# Side-chain replacements in an antibody Fv modelled against a Haloterrigena DUF7344 protein

The antibody Fv covered a largely helical surface of the DUF7344 domain-containing protein from Haloterrigena, where exposed hydrophobic side chains lay among acidic and basic ones. All structures and outcomes described here were computed rather than measured.

Target sequence: MDPEQSPAEPSASPDLLDDAFLTLRERDRRLVLYFLLEHETATLSELADVVTAWRHASDSRVIEPQCRNQRYLQLQQLHVPKLVDADIVTHDEETDRVSLEPCPEPIRELAARACAAETGPNGIDSERT

Starting design: VH: QVQLQESGPGLVKPSETLSLTCTVSGFIIMFFFVHWVRQAPGKGLEWLGVIVGMGAKKYNTPFTSRLTISVDTSKNQFSLKLSSVTAADTAVYYCARDQDDALRHWGQGTLVTVSS VL: EIVLTQSPDFQSVTPKEKVTITCRASQSVGYSLHWYQQKPDQSPKLLIKHGNTLESGIPSRFSGSGSGTDFTLTINSLEAEDAATYYCQQSFSLRSTFGQGTKLEIK

Backbone model:
């Protein structure tokens, strides 16, 4: 029986895990993953709204449209392509939907713990202090 | 604040192993992404590899057989070992912290000379 | 491997003038292109991240533009302290690369 032909869950090779972890070094890419872990799919427009809101959750000022539009372009031209290249998501360009790929269990577990730490009531972000 | 400092021997003999450490502070080391970059005298910057404090890493392709990058979280240190060195490996070696894909914080660099 | 080609390799410049340095990538890097300044005997210093975002603490005379394959670093009203070597760097690939550098000298 060939274990590499089991499609139920992707097996986590060392290179695949390393590449995925390194891809998630950028906070916007992590925030995309966090949202998709719960919702499985979203349009780029929805992701831009969510990521912008999370980035400014502690900011009392109204988020300017230019900030959100810049986020959209960065998601479209940088972050989503890198997540696709790492096999973390798919992007259907006709519908503009980004969908979570089957995620190796070690990455899913790490992402869930990181999500709780980064997006919880007192999210930890040493870069803001 | 984030700080990085390279240390190691300044002189290494040909065919031996170059060993460097990068001591870091000011951030949680498990989420500290460190790149190693070198610069031969009078030349440009050459990327060697990246590692995060949790251990995931990637090497520049020509170096995969000679280069080892590692982390010791108990000492807040990242390490580089380059085996079988030649004069071509003479360079200033830098460690730099990756923040959101850019190298925001750099160590001061340490010169390593490969000579008999 | 993504190759970054900077232009020019060297430029002798006069204070107060506008200076433009280009970086061309062998394939699209989106916005994952960053600019560094390196003065003699110093470590590189981040100037511009993600193509066009000025790093905190960097004078506003520095700006970046471009996306995809063609990027520009601009210094408006050059100052003497800007004499340095400038590098672009892509981080689109997990295997990052640098351009060959552009050296600016003051006339």

Numbering is sequential along each chain. Binder residues are marked VH or VL, and unmarked residues belong to the target. Each variant was made from and compared with the current lead, initially the starting design.

## VL Ser91 to Tyr

Replacing VL Ser91 with Tyr made the modelled interface deteriorate. The serine, in CDR-L3, had formed backbone hydrogen bonds to target Arg25 and Lys82. The variant could not be placed reliably, perhaps because the ring crowded this site.

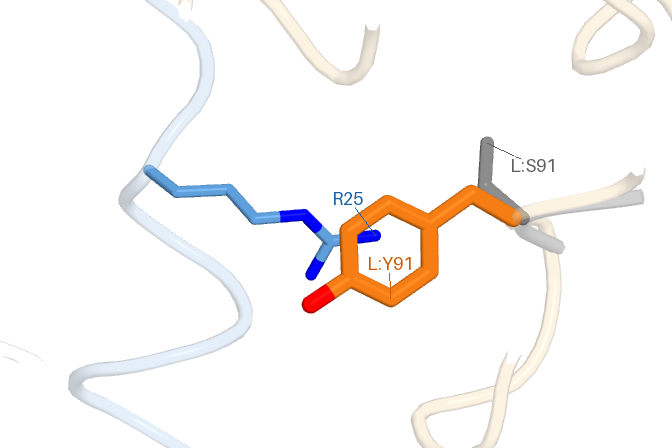
VL Ser91 to Tyr beside target Arg25, with the old side chain gray, the new one orange and the target blue. Here and below, any dashes link polar atoms that lie close in one sampled model; the text counts only contacts that most of the models share.

## VH Lys58 to Asp and VL Leu94 to Gln

The modelled interface deteriorated when VH Lys58 became Asp and VL Leu94 became Gln. The lysine had formed a salt bridge with target Asp19, while the leucine lay against Asp19 and Leu22. No dependable pose emerged. Charge repulsion and lost hydrophobic packing were both plausible causes, but were not separated.

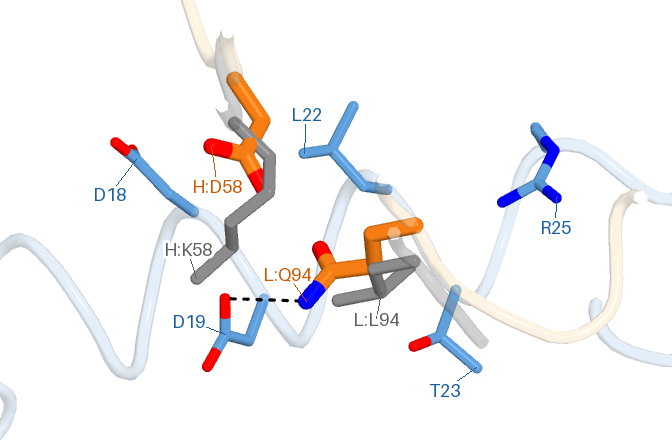
VH Lys58 to Asp and VL Leu94 to Gln near target Asp19 and Leu22.

## VH Asp98 to Glu

Lengthening VH Asp98 to Glu caused the modelled interface to deteriorate. This CDR-H3 aspartate had paired with target Arg25, whereas the variant's placement was uncertain. Since the charge was preserved, the salt bridge probably depended on side-chain length.

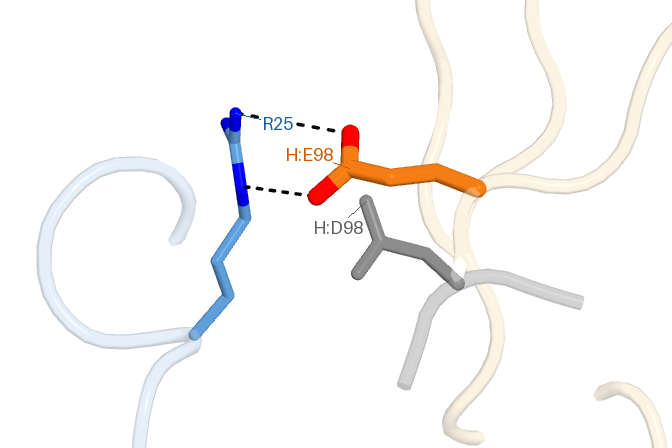
VH Asp98 to Glu beside target Arg25.

## VL Ser32 to Phe and VL Phe92 to Arg

With VL Ser32 changed to Phe and VL Phe92 to Arg, the modelled interface improved, and this variant became the current lead. In CDR-L1, the new phenylalanine reached target Lys82 as well as Leu78, which the serine had touched. In CDR-L3, arginine gave up the old ring's packing against those residues, kept the backbone hydrogen bond to Lys82 and added a salt bridge with Asp85.

The pose also shifted: VH Asp100 exchanged a hydrogen bond to Arg27 for one to Glu26, and VL Ser91 lost its bond to Arg25. The replacements may have complemented each other, but neither could be credited alone.

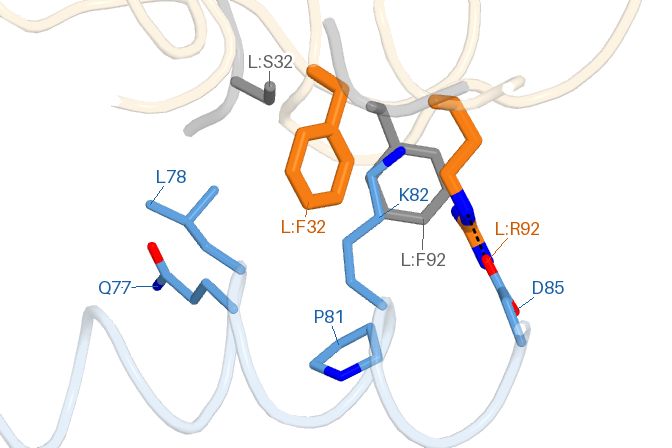
VL Ser32 to Phe and VL Phe92 to Arg near target Leu78, Lys82 and Asp85.

## VL Phe32 to Met

Exchanging VL Phe32 for Met led to a deterioration of the modelled interface. Methionine still contacted target Leu78 and Lys82, although VH Asp100 lost its hydrogen bond to Glu26. A flat, rigid ring may have covered this patch better than a flexible chain.

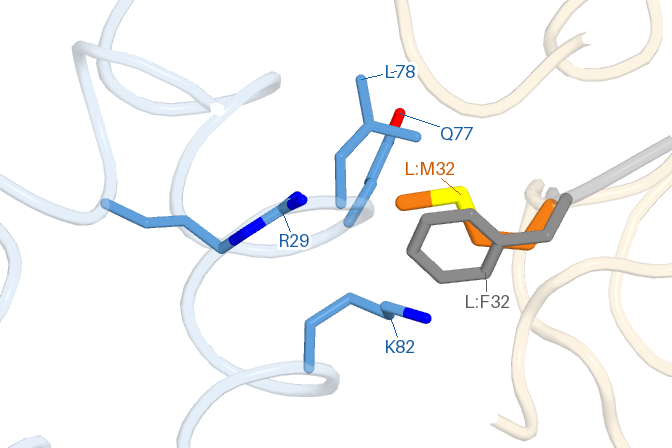
VL Phe32 to Met beside target Leu78 and Lys82.

## VH Val52 to Ser

The modelled interface improved greatly on replacement of VH Val52 with Ser, which was carried forward. Both side chains at this CDR-H2 position only grazed target Leu22, so the contacts did not explain the gain. A smaller, polar residue might have suited the loop's conformation.

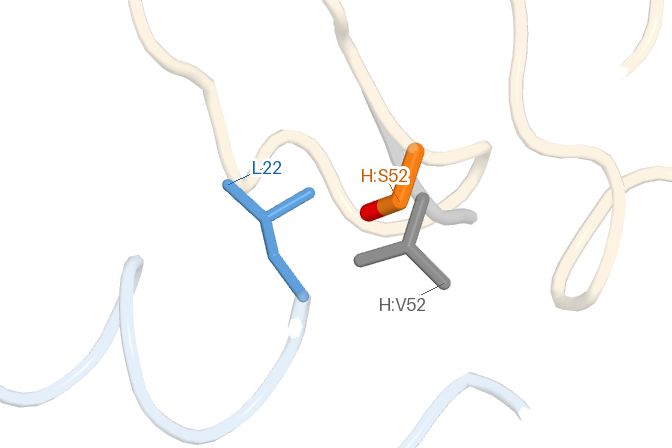
VH Val52 to Ser near target Leu22.

## VH Ala56 to Tyr and VH Asp100 to Val

Changing VH Ala56 to Tyr together with VH Asp100 to Val made the modelled interface deteriorate sharply. The alanine had nestled against target Asp18, Phe21 and Leu22, and the aspartate had made a backbone hydrogen bond to Glu26 despite their like charges. The variant had no reliable pose. Tyrosine may have been too large, although the valine could also have been responsible.

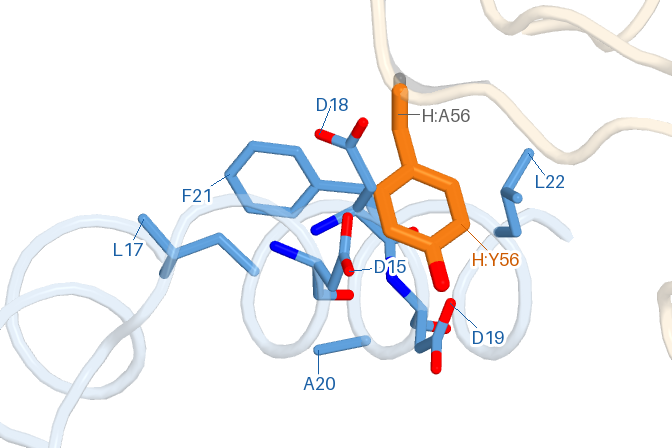
VH Ala56 to Tyr, laid onto the earlier design's pose, near target Asp18, Phe21 and Leu22.

## VH Asp101 to Tyr

A large deterioration of the modelled interface followed the replacement of VH Asp101 with Tyr. The aspartate had formed salt bridges from CDR-H3 to target Arg25 and Arg29, and without it the Fv could not be positioned with confidence. Pairing with these arginines apparently outweighed any repulsion from nearby Glu26, though the added bulk may also have mattered.

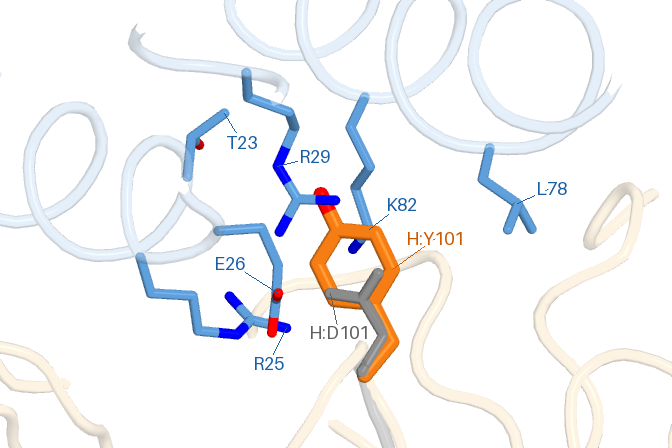
VH Asp101 to Tyr, laid onto the earlier design's pose, near target Arg25, Glu26 and Arg29.

## VL Tyr31 to Ile

When VL Tyr31 became Ile, the modelled interface deteriorated. The CDR-L1 tyrosine had rested on target Gln77, while isoleucine touched both Gln77 and Leu78. Reaching another residue seemingly did not compensate for losing the broad aromatic face.

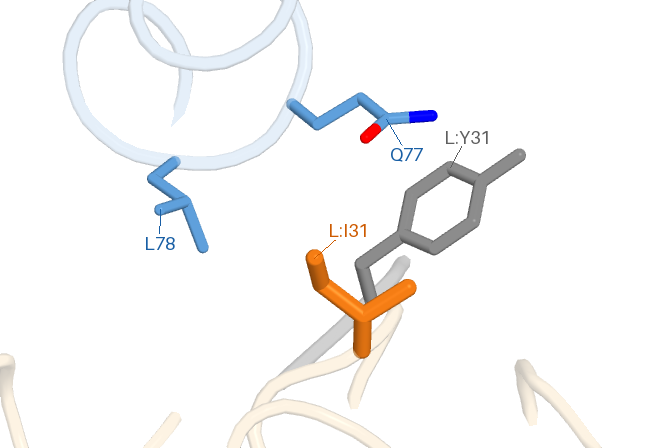
VL Tyr31 to Ile beside target Gln77 and Leu78.

## VL Arg92 to Glu

The modelled interface deteriorated with the charge reversal of VL Arg92 to Glu. The backbone hydrogen bond to target Lys82 survived, but the salt bridge with Asp85 gave way to neighbouring negative charges. Their repulsion probably contributed, and new packing by VH Ile28 on Ile124 and VH Phe31 on Glu118 did not offset the loss.

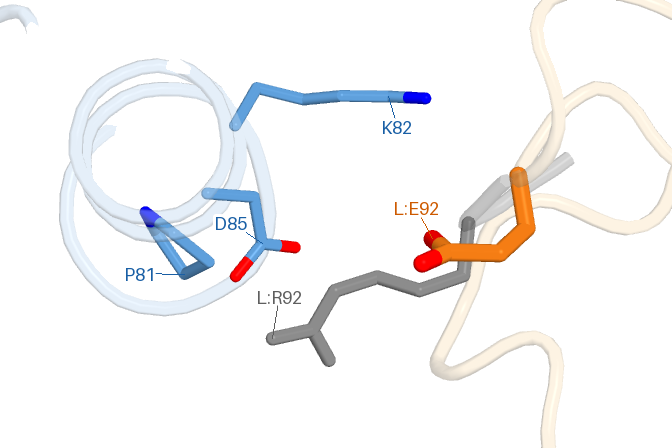
VL Arg92 to Glu near target Pro81, Lys82 and Asp85.

## VL Tyr31 to Gly

Reducing VL Tyr31 to Gly made the modelled interface deteriorate markedly. Contact with target Gln77 disappeared, and glycine merely brushed Leu78. VH gained packing on Leu110, Ala114 and Glu118 but lost the hydrogen bond to Glu26. Alongside the milder isoleucine result, this suggested that the position needed a substantial side chain.

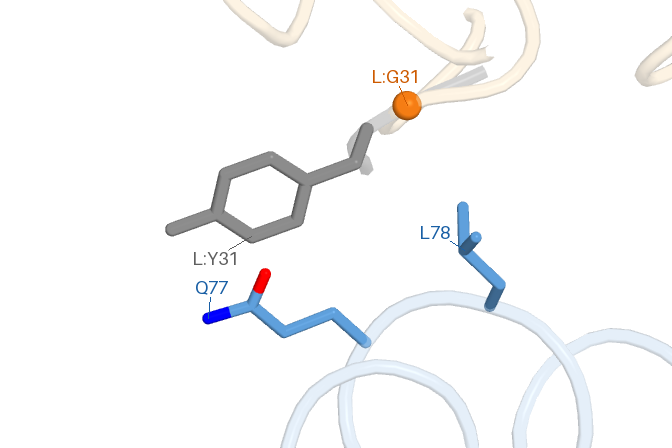
VL Tyr31 to Gly beside target Gln77 and Leu78.

## VL Ser91 to Phe

Phe in place of VL Ser91 brought a deterioration of the modelled interface. It retained the backbone hydrogen bond to target Lys82 and added packing against Arg25, so the contacts gave no clear cause. As with tyrosine, a bulky ring may have been poorly accommodated between these basic residues.

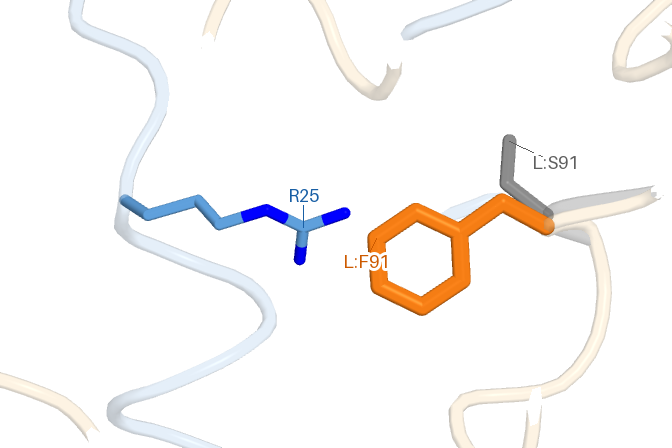
VL Ser91 to Phe beside target Arg25.

## VH Phe33 to Val

Replacing VH Phe33 with Val improved the modelled interface, and the variant became the current lead. Valine kept the ring's contact with target Arg25 but not with Leu22, and VH Ala56 lost contact with Phe21. Elsewhere in CDR-H1, VH Met30 now met Leu110, and VH Phe31 met Arg25 and Leu110. The smaller side chain may have let the loop settle closer to the target.

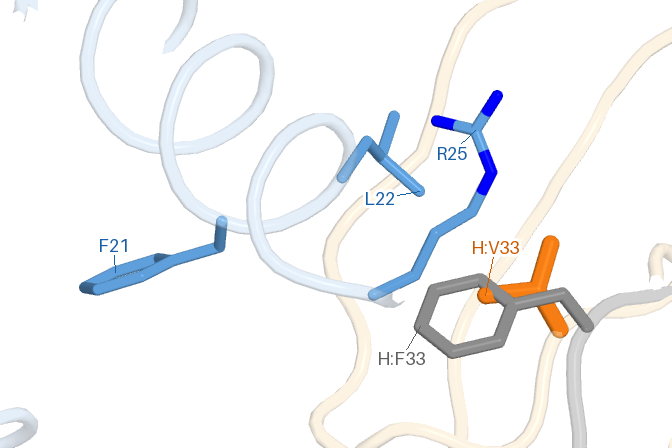
VH Phe33 to Val near target Phe21, Leu22 and Arg25.

## VH Asp98 to Phe

The modelled interface deteriorated severely when VH Asp98 became Phe. The aspartate had lain against target Arg25 in a salt bridge, whereas phenylalanine found no consistent partner. CDR-H1 also lost its packing on Arg30 and Leu110. Together with the glutamate variant, this pointed to a need for both negative charge and short reach.

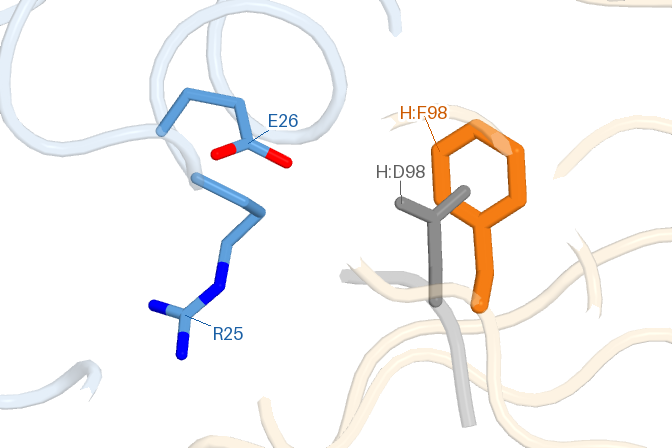
VH Asp98 to Phe beside target Arg25 and Glu26.

## VH Ile29 to Val

Shortening VH Ile29 to Val left the modelled interface essentially unchanged, and the replacement was not retained. Isoleucine had made no persistent target contact and valine only skimmed Ser126, consistent with a peripheral position.

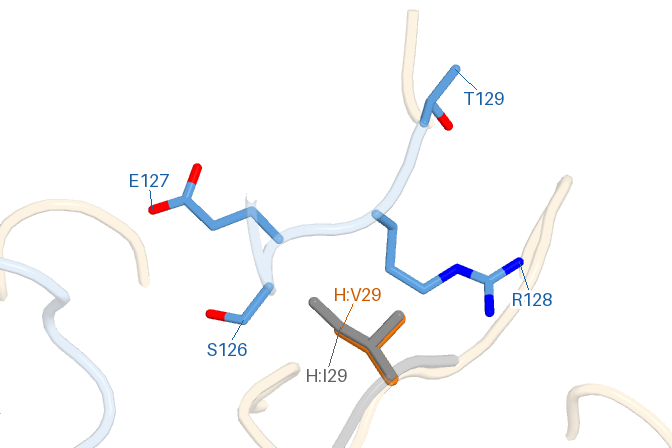
VH Ile29 to Val near target Ser126 and Glu127.

## VL Ser91 to Asp

With VL Ser91 changed to Asp, the modelled interface held about level, so the serine stayed. Aspartate kept the backbone hydrogen bond to target Lys82 and added salt bridges with Arg25 and Lys82. The cost of removing water from the carboxylate may have cancelled their benefit.

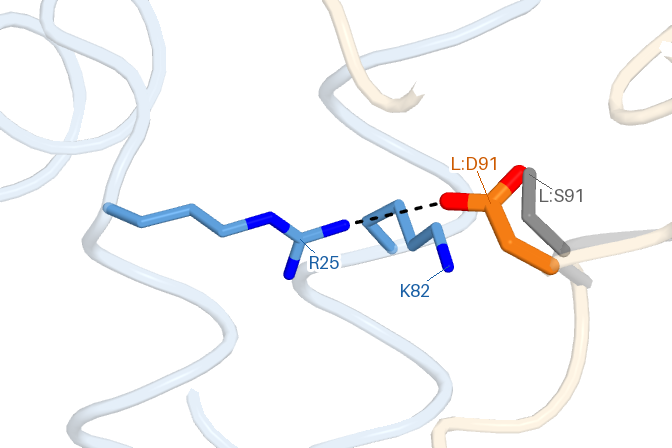
VL Ser91 to Asp beside target Arg25 and Lys82.

## The final design and the target's preferences

The best design combined VH Phe33 to Val, VH Val52 to Ser, VL Ser32 to Phe and VL Phe92 to Arg. Its modelled interface was confidently predicted and greatly improved over the start.

Final design: VH: QVQLQESGPGLVKPSETLSLTCTVSGFIIMFFVVHWVRQAPGKGLEWLGVISGMGAKKYNTPFTSRLTISVDTSKNQFSLKLSSVTAADTAVYYCARDQDDALRHWGQGTLVTVSS VL: EIVLTQSPDFQSVTPKEKVTITCRASQSVGYFLHWYQQKPDQSPKLLIKHGNTLESGIPSRFSGSGSGTDFTLTINSLEAEDAATYYCQQSRSLRSTFGQGTKLEIK

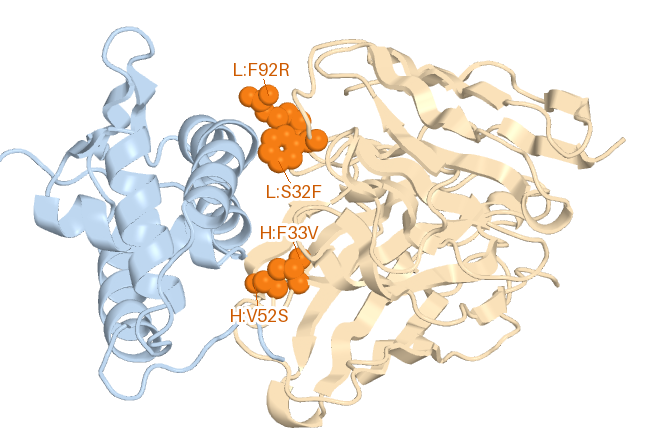
The whole final complex, with the target pale blue, the binder pale orange and side chains differing from the start as orange spheres.

The predictions favored short acidic side chains at VH 98 and VH 101, the first facing target Arg25 and the second both Arg25 and Arg29. Along the helix bearing Gln77, Leu78 and Lys82, they favored aromatic residues at VL 31 and VL 32, with Arg at VL 92 opposite Asp85. Near Leu22, smaller residues were preferred: Val at VH 33 and especially Ser at VH 52. VH Phe31 covered the patch around Leu24, Leu110 and Ala114, although it was never varied. Support for keeping VH Ala56, VH Lys58, VH Asp100 and VL Leu94 came only from paired replacements.

The predictions disfavored aromatic rings at VL 91, VH 98 and VH 101, a longer acid at VH 98, a negative charge facing Asp85, and loss of either ring at VL 31 or VL 32.